Stepwise edits to a nanobody against a YdhG-like domain-containing protein

The target is a YdhG-like domain-containing protein; the chain used here may be only one domain of it. The binder is a nanobody of 126 residues, which reaches the target through its three variable loops, CDR1, CDR2 and CDR3. Every structure and every binding outcome on this page is computed, not measured, so whether any of these designs really binds is unknown.

Target sequence: MSNDWRATRVDEVRSLIVRAEPDITEEVKWRKPSNPDGVPTFSLDGLVLTLETYKDKIKVTFAKGASLPDPAKVFNASLDAGTRRAIDLKESDVLDPEAFVALVQAAVAVNRE

Starting binder sequence: QVQLVESGGGLVQAGDSLRLSCAASGRTSGTLGAGWFRQALGKEREFVAVIYFFGDLTYYTDSVKGRFTISRDNAKNTVYLQMNSLKPEDTAVYYCARTLILSISRRGSEELYNYWGQGTQVTVSS

Predicted starting complex, target first:
């Protein structure tokens, strides 16, 4: 069992994603020689988000994040991107679980429009 | 690149218990869950149970709920199926499987499972 805080945080995020949308599918995509492990992707009627592990953070990227209401200001990265928005989580950062669940649900609703 | 070996099958009487084991070897990184399926003679293979490794989240087919328990030992790369109160209708070849895909709603769909063992026979006499 890894003592790595990033592995624990990734599992916490997975739990919130599944809570928000139990029908969501996770699979690894975009394997390439520069990243042979690829990127965990979450889809339901289209791409919803990706979940990436970096040296000092976890990055959750919503493919259509710019289209989502974000009253709690959960997004804190990629704020100037045309369509996507991201959440960078460092070790001490706190993720609001109810606000995150709402973002996932909203992202799935956008895919269904 | 993942090899799965089931063990623990055998011939038992109705009401008995058995524990099946599924040892994994090779590159197991990236697998998100493990399941058990079974195939009775002359029937299609059917879903029995799955454990997803994040949070050890478990699901069972209705006919085994309360009798079967899926569990894992991460240190040994092994998944177990504890089968209690066995019935003759539990007679089947039991297959373990591993998935790279998380999909709770489609957890019983065998095409989502990427690696399979060779099976172990469980026979329950009346």
């Amino acid at each position: 069992m890894s003592n790595d805080w990033r592995a624990t945080r990734v599992d916490e995020v997975r739990s919130l994603i599944v809570r928000a949308e139990p029908d969501i599918t996770e699979e690894v995509k975009w394997r390439k020689p520069s990243n042979p492990d690829g990127v965990p992707t979450f889809s339901l009627d289209g791409l919803v988000l990706t979940l990436e592990t970096y040296k000092d953070k976890i990055k959750v990227t919503f493919a259509k994040g710019a289209s989502l209401p974000d009253p709690a200001k959960v997004f804190n990265a990629s704020l100037d991107a045309g369509t996507r928005r991201a959440i960078d989580l460092k070790e001490s950062d706190v993720l609001d679980p109810e606000a995150f669940v709402a973002l996932v649900q909203a992202a799935v609703a956008v895919n269904r429009e | 690149q993942v090899q799965l070996v089931e063990s623990g099958g055998g011939l038992v009487q109705a009401g008995d218990s058995l524990r099946l084991s599924c040892a994994a070897s090779g590159r197991t990184s990236g697998t998100l869950g493990a399941g058990w399926f079974r195939q009775a003679l002359g029937k299609e293979r059917e879903f029995v149970a799955v454990i997803y490794f994040f949070g050890d989240l478990t699901y069972y087919t209705d006919s085994v709920k309360g009798r079967f328990t899926i569990s894992r030992d991460n240190a040994k790369n092994t998944v177990y199926l504890q089968m209690n109160s066995l019935k003759p209708e539990d007679t089947a070849v039991y297959y373990c499987a591993r998935t790279l895909i998380l999909s709770i709603s489609r957890r019983g769909s065998e095409e989502l499972y990427n690696y399979w063992g060779q099976g172990t026979q469980v026979t329950v006499s009346s």

Residues are numbered sequentially along each chain as shown, so the binder's numbers don't follow an antibody numbering scheme.

The site on the target has three parts. A helical face offers D11, R14, S15 and V18. A loop follows with P22, D23 and I24, and then a strand with T25, E26 and E27. The surface is therefore mixed: an aliphatic patch at V18 and P22, one basic residue at R14, and several acids. In the starting model, the binder's F54 in CDR2 lies against the target's D11, R14 and V18. L32 in CDR1 rests on E26. In CDR3, the backbone of L102 hydrogen-bonds with the backbone of E26, I104 covers V18, and S105 sits against D23.

Each step below tries one edit, or several together, on the best design so far, which we call the reference. An edit is carried forward only if the design containing it becomes the new reference.

The first step is L102N. L102 sits in the middle of CDR3, where its backbone pairs with that of the target's E26. The edit swaps an aliphatic side chain for a polar one. The L102N variant of the binder is predicted to lose a great deal of affinity. The model no longer places N102 reliably against the target, so there are no new contacts to read. Since any residue can offer a backbone hydrogen bond, the likely problem is the loss of the hydrophobic side chain. The starting design remains the reference.

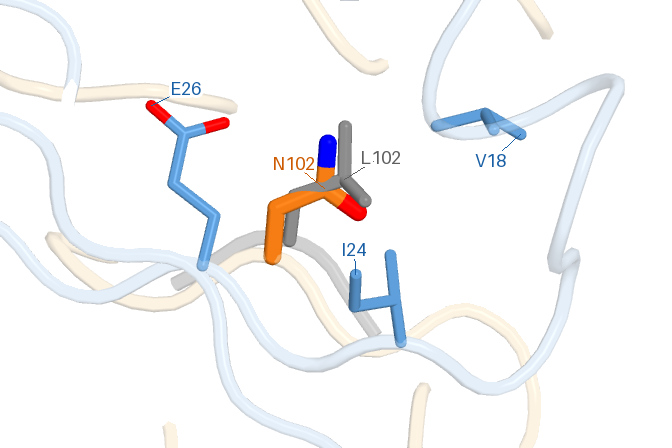
Close-up of L102N, with the old side chain in gray, the new one in orange and the target's V18, I24 and E26 in blue. In every panel, a dashed line is a polar contact in that particular model; the discussion ignores those that don't recur across predictions.

The next step is F54L+S103D. F54 is the CDR2 residue that lies on the helical face, against D11, R14 and V18. S103, in CDR3, only grazes the target's I24 and T25. For the F54L+S103D variant, we'd expect binding to be far weaker than the reference's. Neither new residue gets a trustworthy position in the model. Leucine keeps the hydrophobic character but gives up the aromatic ring, and D103 brings a negative charge near an acidic stretch of the target. Either could contribute, and the step can't separate them. The reference is unchanged.

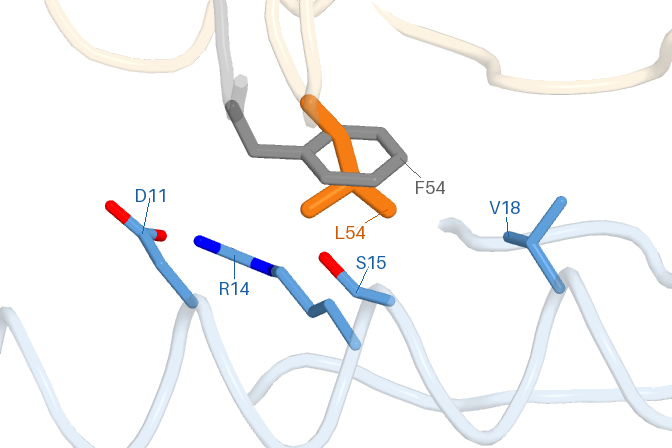
Close-up of F54L, with the target's D11, R14, S15 and V18.

Then comes L32K+I104V+E111S. L32 rests on the target's E26, I104 covers V18, and E111, late in CDR3, has no steady contact. With L32K+I104V+E111S, predicted binding weakens, by a moderate margin. K32 stays against E26 and adds a salt bridge to it, though it also brings a positive charge close to the target's R14. V104 makes only light contact with V18, P22 and I24, and S111 touches nothing steadily. The thinner cover over V18 may be part of the cost, but three edits came together. None is carried forward.

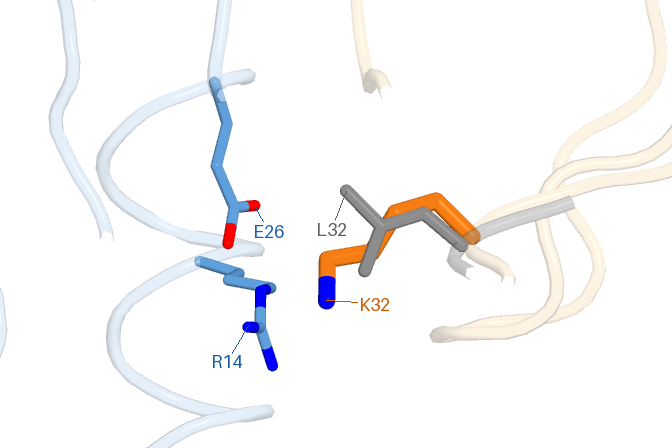
Close-up of L32K from the triple edit, with the target's R14 and E26.

The next step tries L32K alone, again replacing the leucine that rests on E26. The L32K variant of the binder is predicted to keep its affinity, near enough. K32 forms the salt bridge with E26 and again sits near R14. Elsewhere, L102 now packs against R14 and S105 hydrogen-bonds to D23. A plausible reading is that attraction to E26 and repulsion from R14 roughly cancel. A tie doesn't replace the reference, so L32 stays.

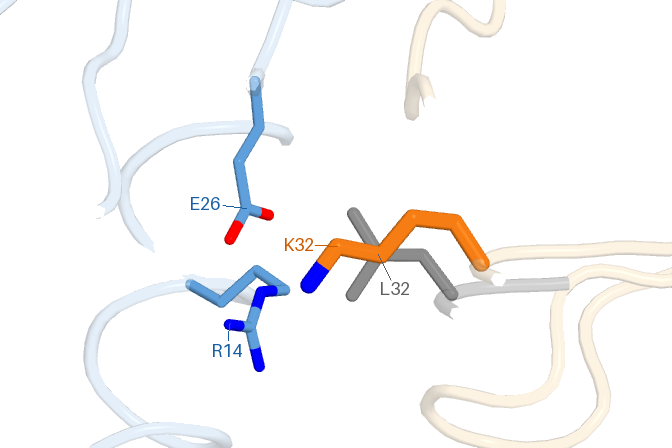
Close-up of L32K as a single edit, with the target's R14 and E26.

G55S+I104V follows. G55 is next to F54 in CDR2 and has no steady contact with the target, while I104 covers V18. For the G55S+I104V variant, we'd expect binding to be stronger than the reference's. S55 lightly touches the target's S15, and V104 makes slight contact with P22 and I24. These contacts are no richer than before, so they don't explain the gain, and the step doesn't say which edit matters. Both are carried forward, and this design is the new reference.

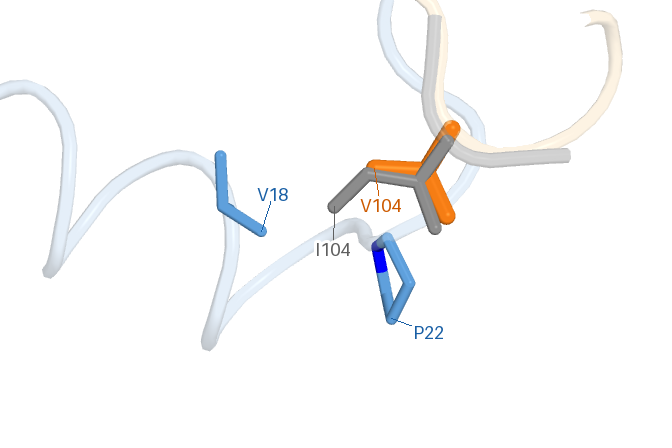
Close-up of I104V, with the target's V18 and P22.

The next step is L32K+S103N+G108R. In the reference, L32 rests on E26, S103 hydrogen-bonds to the target's T25 and packs against it, and G108 has no steady contact. With L32K+S103N+G108R, predicted binding improves. N103 reaches both D23 and T25 with hydrogen bonds, including one to the backbone of D23. K32 pairs with E26 while sitting near R14, and R108 touches nothing steadily. L102 now packs on E26, and V104 packs on V18 and pairs with P22 through the backbone; R106 loses a hydrogen bond to T25. Asparagine's larger polar side chain probably helps it serve two residues at once, but the credit remains shared. All three edits enter the reference.

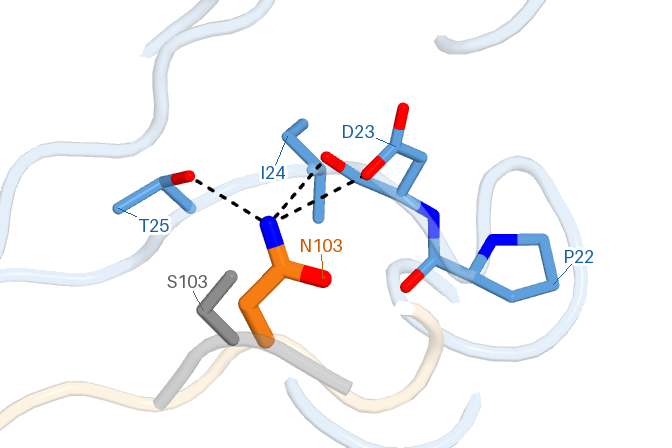
Close-up of S103N, with the target's P22, D23, I24 and T25.

F54I+L100A+N103T is next. F54 now lies against D11, R14, S15 and V18. L100, early in CDR3, barely meets E26, and N103 holds D23 and T25. The F54I+L100A+N103T variant of the binder is predicted to lose affinity, and by a wide margin. The model gives no dependable placement for any of the three new residues. All three side chains are smaller than the ones they replace, and isoleucine lacks phenylalanine's ring, so a loss of contact surface is a reasonable guess. The reference stands.

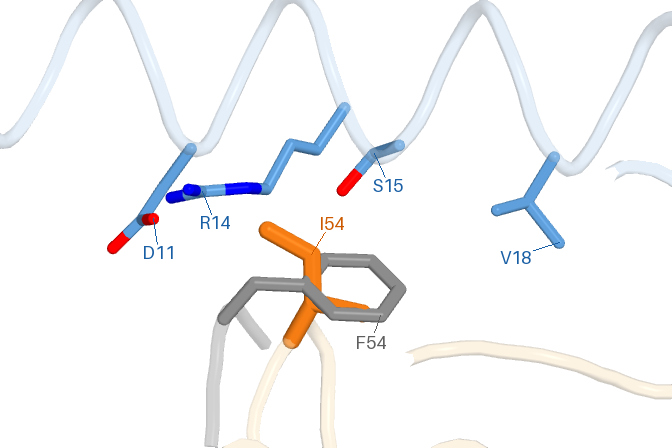
Close-up of F54I, with the target's D11, R14, S15 and V18.

The next step makes the single edit I101L. I101 is in CDR3 and lightly touches the target's strand at T25, E26 and E27. For the I101L variant, we'd expect binding to be much weaker than the reference's. L101 has no settled position against the target. The two side chains are alike in size and polarity, so the light contacts of I101 don't explain so large a loss. The difference in shape may matter, but that is only a guess. I101 stays.

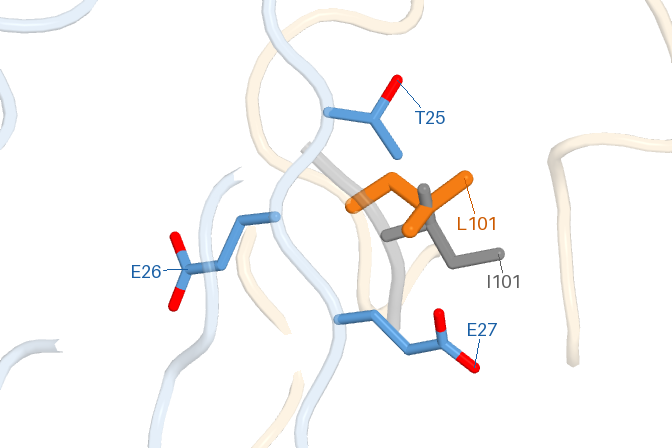
Close-up of I101L, with the target's T25, E26 and E27.

R27F+S105E pairs two loops. R27 in CDR1 lies near the target's R31, a pairing of like charges. S105 in CDR3 pairs with P22 through its backbone, hydrogen-bonds to the backbone of D23 through its side chain, and packs on D23. With R27F+S105E, predicted binding weakens sharply. F27 makes no steady contact. E105 keeps the backbone pairing with P22 and packs on P22 and D23, but its side chain no longer bonds to D23's backbone. An acid beside D23 is probably unwelcome, though R27F may also contribute. Neither edit is kept.

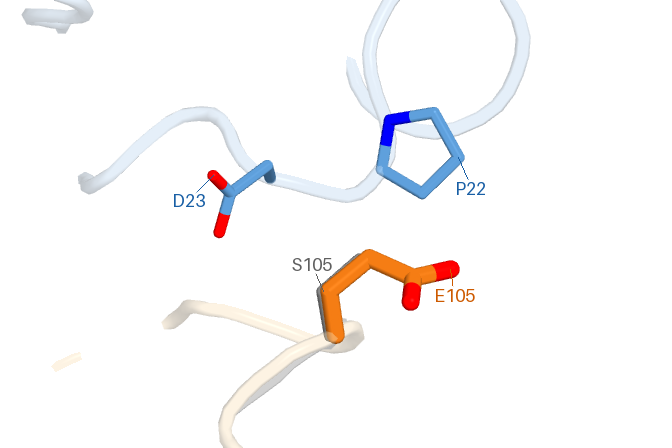
Close-up of S105E, with the target's P22 and D23.

The next step is K32H+F54T. K32 packs on E26 and forms a salt bridge with it, close to R14, while F54 covers D11, R14, S15 and V18. The K32H+F54T variant of the binder is predicted to lose a large amount of affinity. Neither H32 nor T54 is placed with confidence. Threonine is smaller and more polar than phenylalanine, which likely suits the patch around V18 poorly; the part played by H32 can't be told apart. The reference is unchanged.

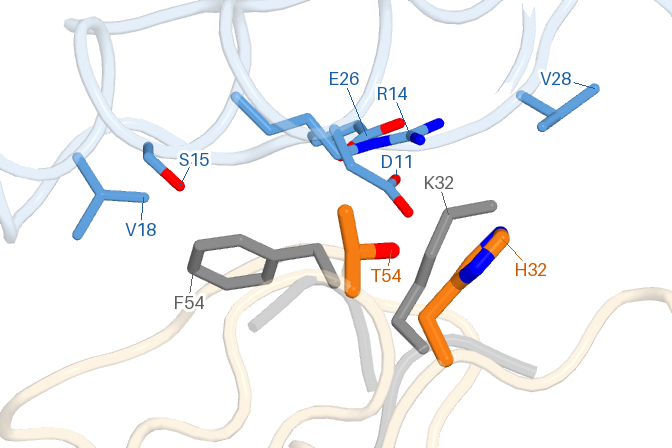
Close-up of F54T and K32H, the variant laid onto the earlier design's pose, with the target's D11, R14, S15, V18, E26 and V28.

S55Y+R106K comes next. S55 only brushes S15, and R106 in CDR3 only brushes D23. For the S55Y+R106K variant, we'd expect binding to be far weaker than the reference's. This happens despite new contacts: Y55 packs on D11, E12 and S15 and its side chain hydrogen-bonds to the backbone of E12, while K106 forms a salt bridge with D23. At the same time, F54 loses its packing on V18 and L102 its packing on E26. The bulky tyrosine may disturb its neighbor F54, so that the new contacts don't repay the old ones. Both edits are dropped.

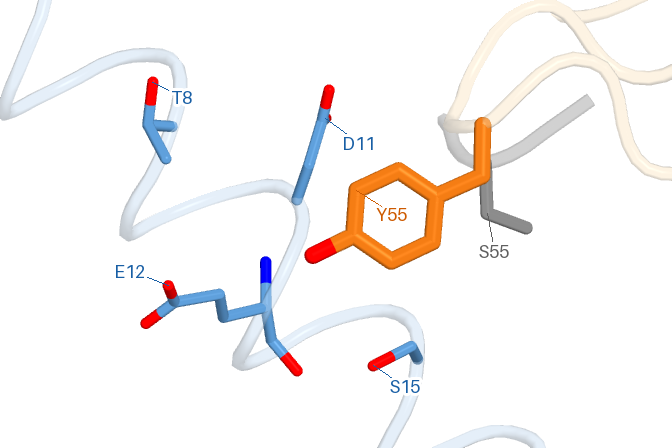
Close-up of S55Y, with the target's T8, D11, E12 and S15.

The next step is Y52W. Y52 is in CDR2, two positions before F54, and has no steady contact with the target. With Y52W, predicted binding improves. W52 has no steady contact either, and no other contact change accounts for the gain. An indirect effect, such as support for the CDR2 loop, is possible but not shown. Y52W is carried forward, and the design with it becomes the reference.

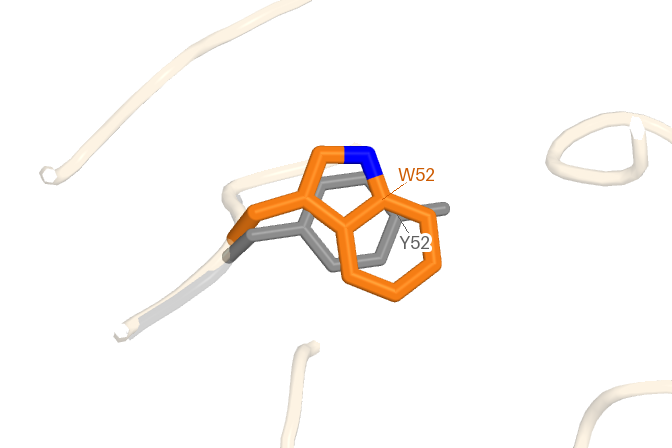
Close-up of Y52W, where no target residue is close enough to be drawn.

N103R returns to the tip of CDR3. N103 hydrogen-bonds to D23 and T25, including D23's backbone, and packs on D23. The N103R variant of the binder is predicted to lose affinity heavily. R103 bonds to T25 and packs there, but it doesn't hold D23, even though their charges are opposite. S105 picks up a hydrogen bond to D23, while V104 loses its contacts with V18 and P22, including the backbone pairing. The larger arginine probably doesn't fit where asparagine does. N103 stays.

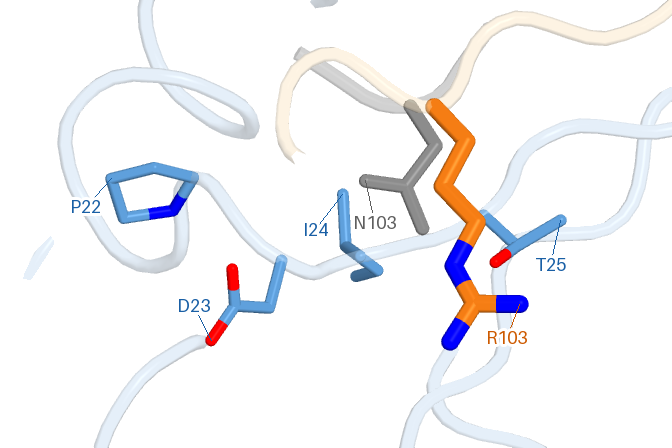
Close-up of N103R, with the target's P22, D23, I24 and T25.

Next is L102K. L102 pairs with E26 through its backbone and rests its side chain on the same residue. For the L102K variant, we'd expect binding to be far weaker than the reference's. K102 finds no reliable position in the model. A positive charge might seem suited to E26, but the prediction gives no sign of that benefit; more likely, the position needs a hydrophobic side chain. The reference keeps L102.

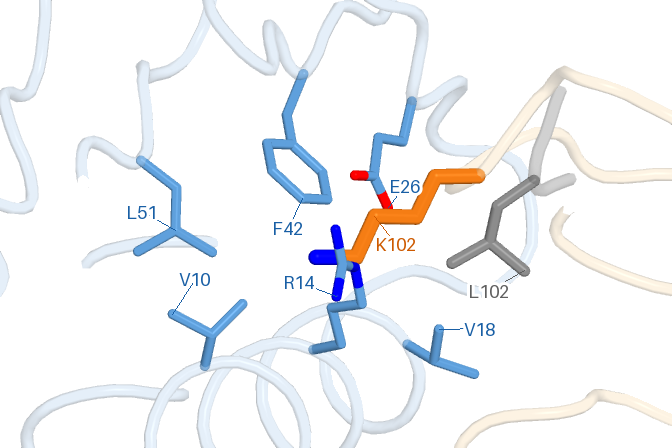
Close-up of L102K, the variant laid onto the earlier design's pose, with the target's V10, R14, V18, E26, F42 and L51.

The next step changes three CDR3 residues: I101D+N103S+S105Y. I101 grazes T25, E26 and E27, N103 holds D23 and T25, and S105 bonds to P22 and D23 and packs on D23. With I101D+N103S+S105Y, predicted binding weakens severely. None of the new residues settles into a believable position. D101 would bring a negative charge towards E26 and E27, a likely penalty, but the loss can't be assigned to one edit. All three are left out.

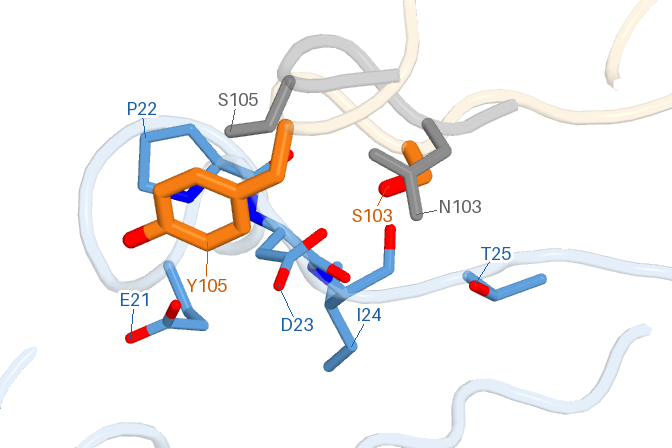
Close-up of S105Y and N103S, the variant laid onto the earlier design's pose, with the target's E21, P22, D23, I24 and T25.

F54D+L102R alters two hydrophobic positions at once. F54 covers D11, R14, S15 and V18, and L102 covers E26 while pairing with its backbone. The F54D+L102R variant of the binder is predicted to lose affinity by a wide margin. The model can't place either new residue with any certainty. Each edit puts a charge where a hydrophobic side chain was, and that is the probable trouble, although the two aren't separated. The reference remains.

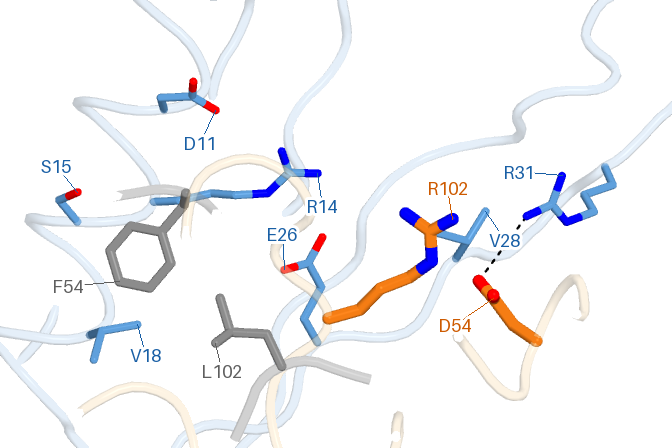
Close-up of L102R and F54D, with the target's D11, R14, S15, V18, E26, V28 and R31.

S55L+V104I is next. S55 brushes S15; V104 packs on V18 and P22 and pairs with P22 through its backbone. For the S55L+V104I variant, we'd expect binding to be much weaker than the reference's. I104 keeps all of V104's contacts. L55 packs on D11, L102 gains contact with R14, and F54 loses its contact with D11. Leucine at 55 may compete with F54 for the same spot, but these contact changes look small beside the predicted loss. Neither edit is carried forward.

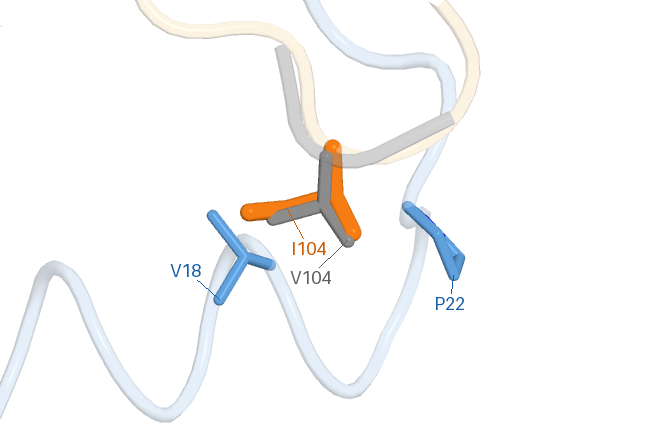
Close-up of V104I, with the target's V18 and P22.

S105I tests the serine alone. S105 pairs with P22 through its backbone, hydrogen-bonds to the backbones of P22 and D23 through its side chain, and packs on D23. With S105I, predicted binding holds roughly steady. I105 packs on P22 and D23 but makes none of those hydrogen bonds, and V104 loses its backbone pairing with P22. Hydrophobic contact with P22 may offset the lost polar contacts. A near tie leaves S105 in place.

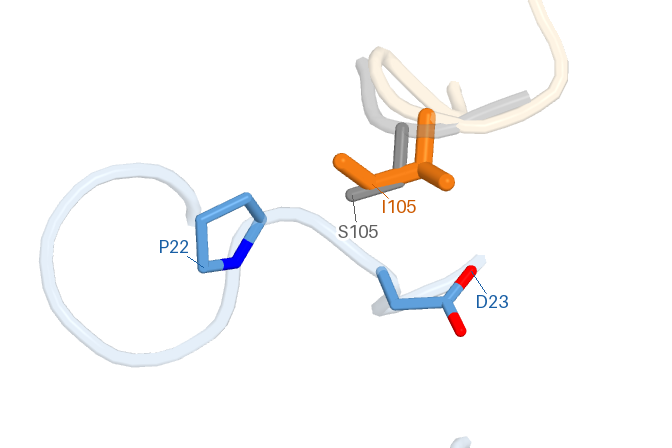
Close-up of S105I, with the target's P22 and D23.

F54Y keeps the aromatic ring and adds a hydroxyl. F54 packs on D11, R14, S15 and V18. The F54Y variant of the binder is predicted to lose much of its affinity. Y54 still packs on R14, S15 and V18, but not on D11. N103 also loses its hydrogen bond to D23, and V104 its packing on P22. The added polar group probably fits this snug spot badly. F54 stays.

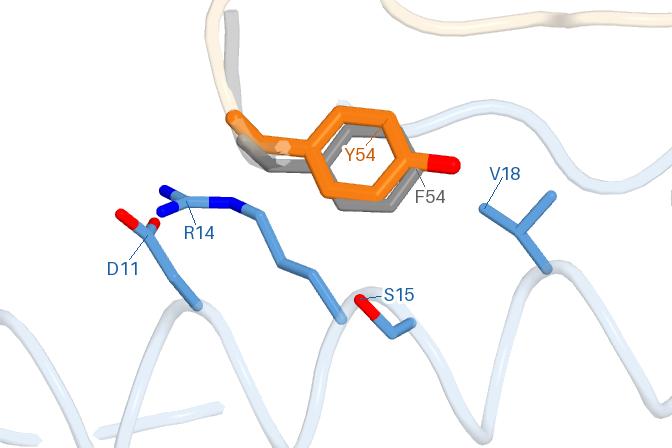
Close-up of F54Y, with the target's D11, R14, S15 and V18.

The best design overall is therefore the one that Y52W produced. It carries L32K, Y52W, G55S, S103N, I104V and G108R, and its predicted binding is far stronger than that of the starting design.

Final binder sequence: QVQLVESGGGLVQAGDSLRLSCAASGRTSGTKGAGWFRQALGKEREFVAVIWFFSDLTYYTDSVKGRFTISRDNAKNTVYLQMNSLKPEDTAVYYCARTLILNVSRRRSEELYNYWGQGTQVTVSS

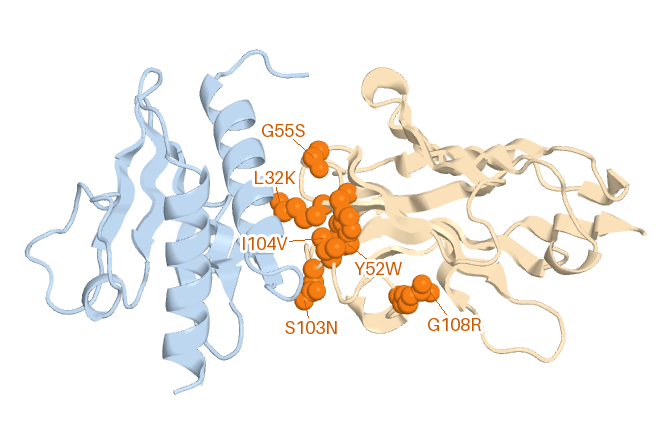
The whole final complex, with the target in pale blue, the binder in pale orange and the side chains that differ from the start shown as orange spheres.

Taken together, the predictions favor a binder that sets an aromatic residue on the target's helical face and lays CDR3 along the loop and strand from P22 to E26. Position 54 carries the first job, and phenylalanine is the only residue there that holds up. Tyrosine alone costs a great deal, and the designs with leucine, isoleucine, threonine or aspartate also fall far behind, though each of those had other edits alongside.

Position 102 wants leucine. Asparagine and lysine each fail there as single edits, even though E26 is an acid that might seem to invite a lysine. Position 101 favors isoleucine, and even leucine is predicted to be costly, for reasons the contacts don't show.

At position 103, asparagine suits the polar pair D23 and T25, and arginine alone is much worse. The gain on moving from serine to asparagine came with two other edits, so its own share is unknown. Position 104 calls for a modest aliphatic side chain against V18 and P22. Valine is in the best design, but no step compares it with isoleucine in isolation.

Some positions are more forgiving. At 105, serine and isoleucine come out about equal, while glutamate and tyrosine appear only in combinations that lose badly. At 32, lysine alone matched leucine in the starting design; it can pair with E26 but sits near R14, and in the final model it packs on E26 without a clear salt bridge. At 55, a small serine is the safer choice, since both designs with a bulky residue there do much worse, again with a second edit present. Tryptophan at 52 helps in the predictions without touching the target, a reminder that contacts don't tell the whole story.

What to avoid, then, is polarity or charge at 54 and 102, bulk beside F54, and extra acids facing D23, E26 and E27. The last two rest on combined edits and are best treated as cautions. A new contact is also no guarantee: several variants gain a salt bridge or a hydrogen bond and are still predicted to bind less well, often as F54, L102 or V104 loses part of its hold.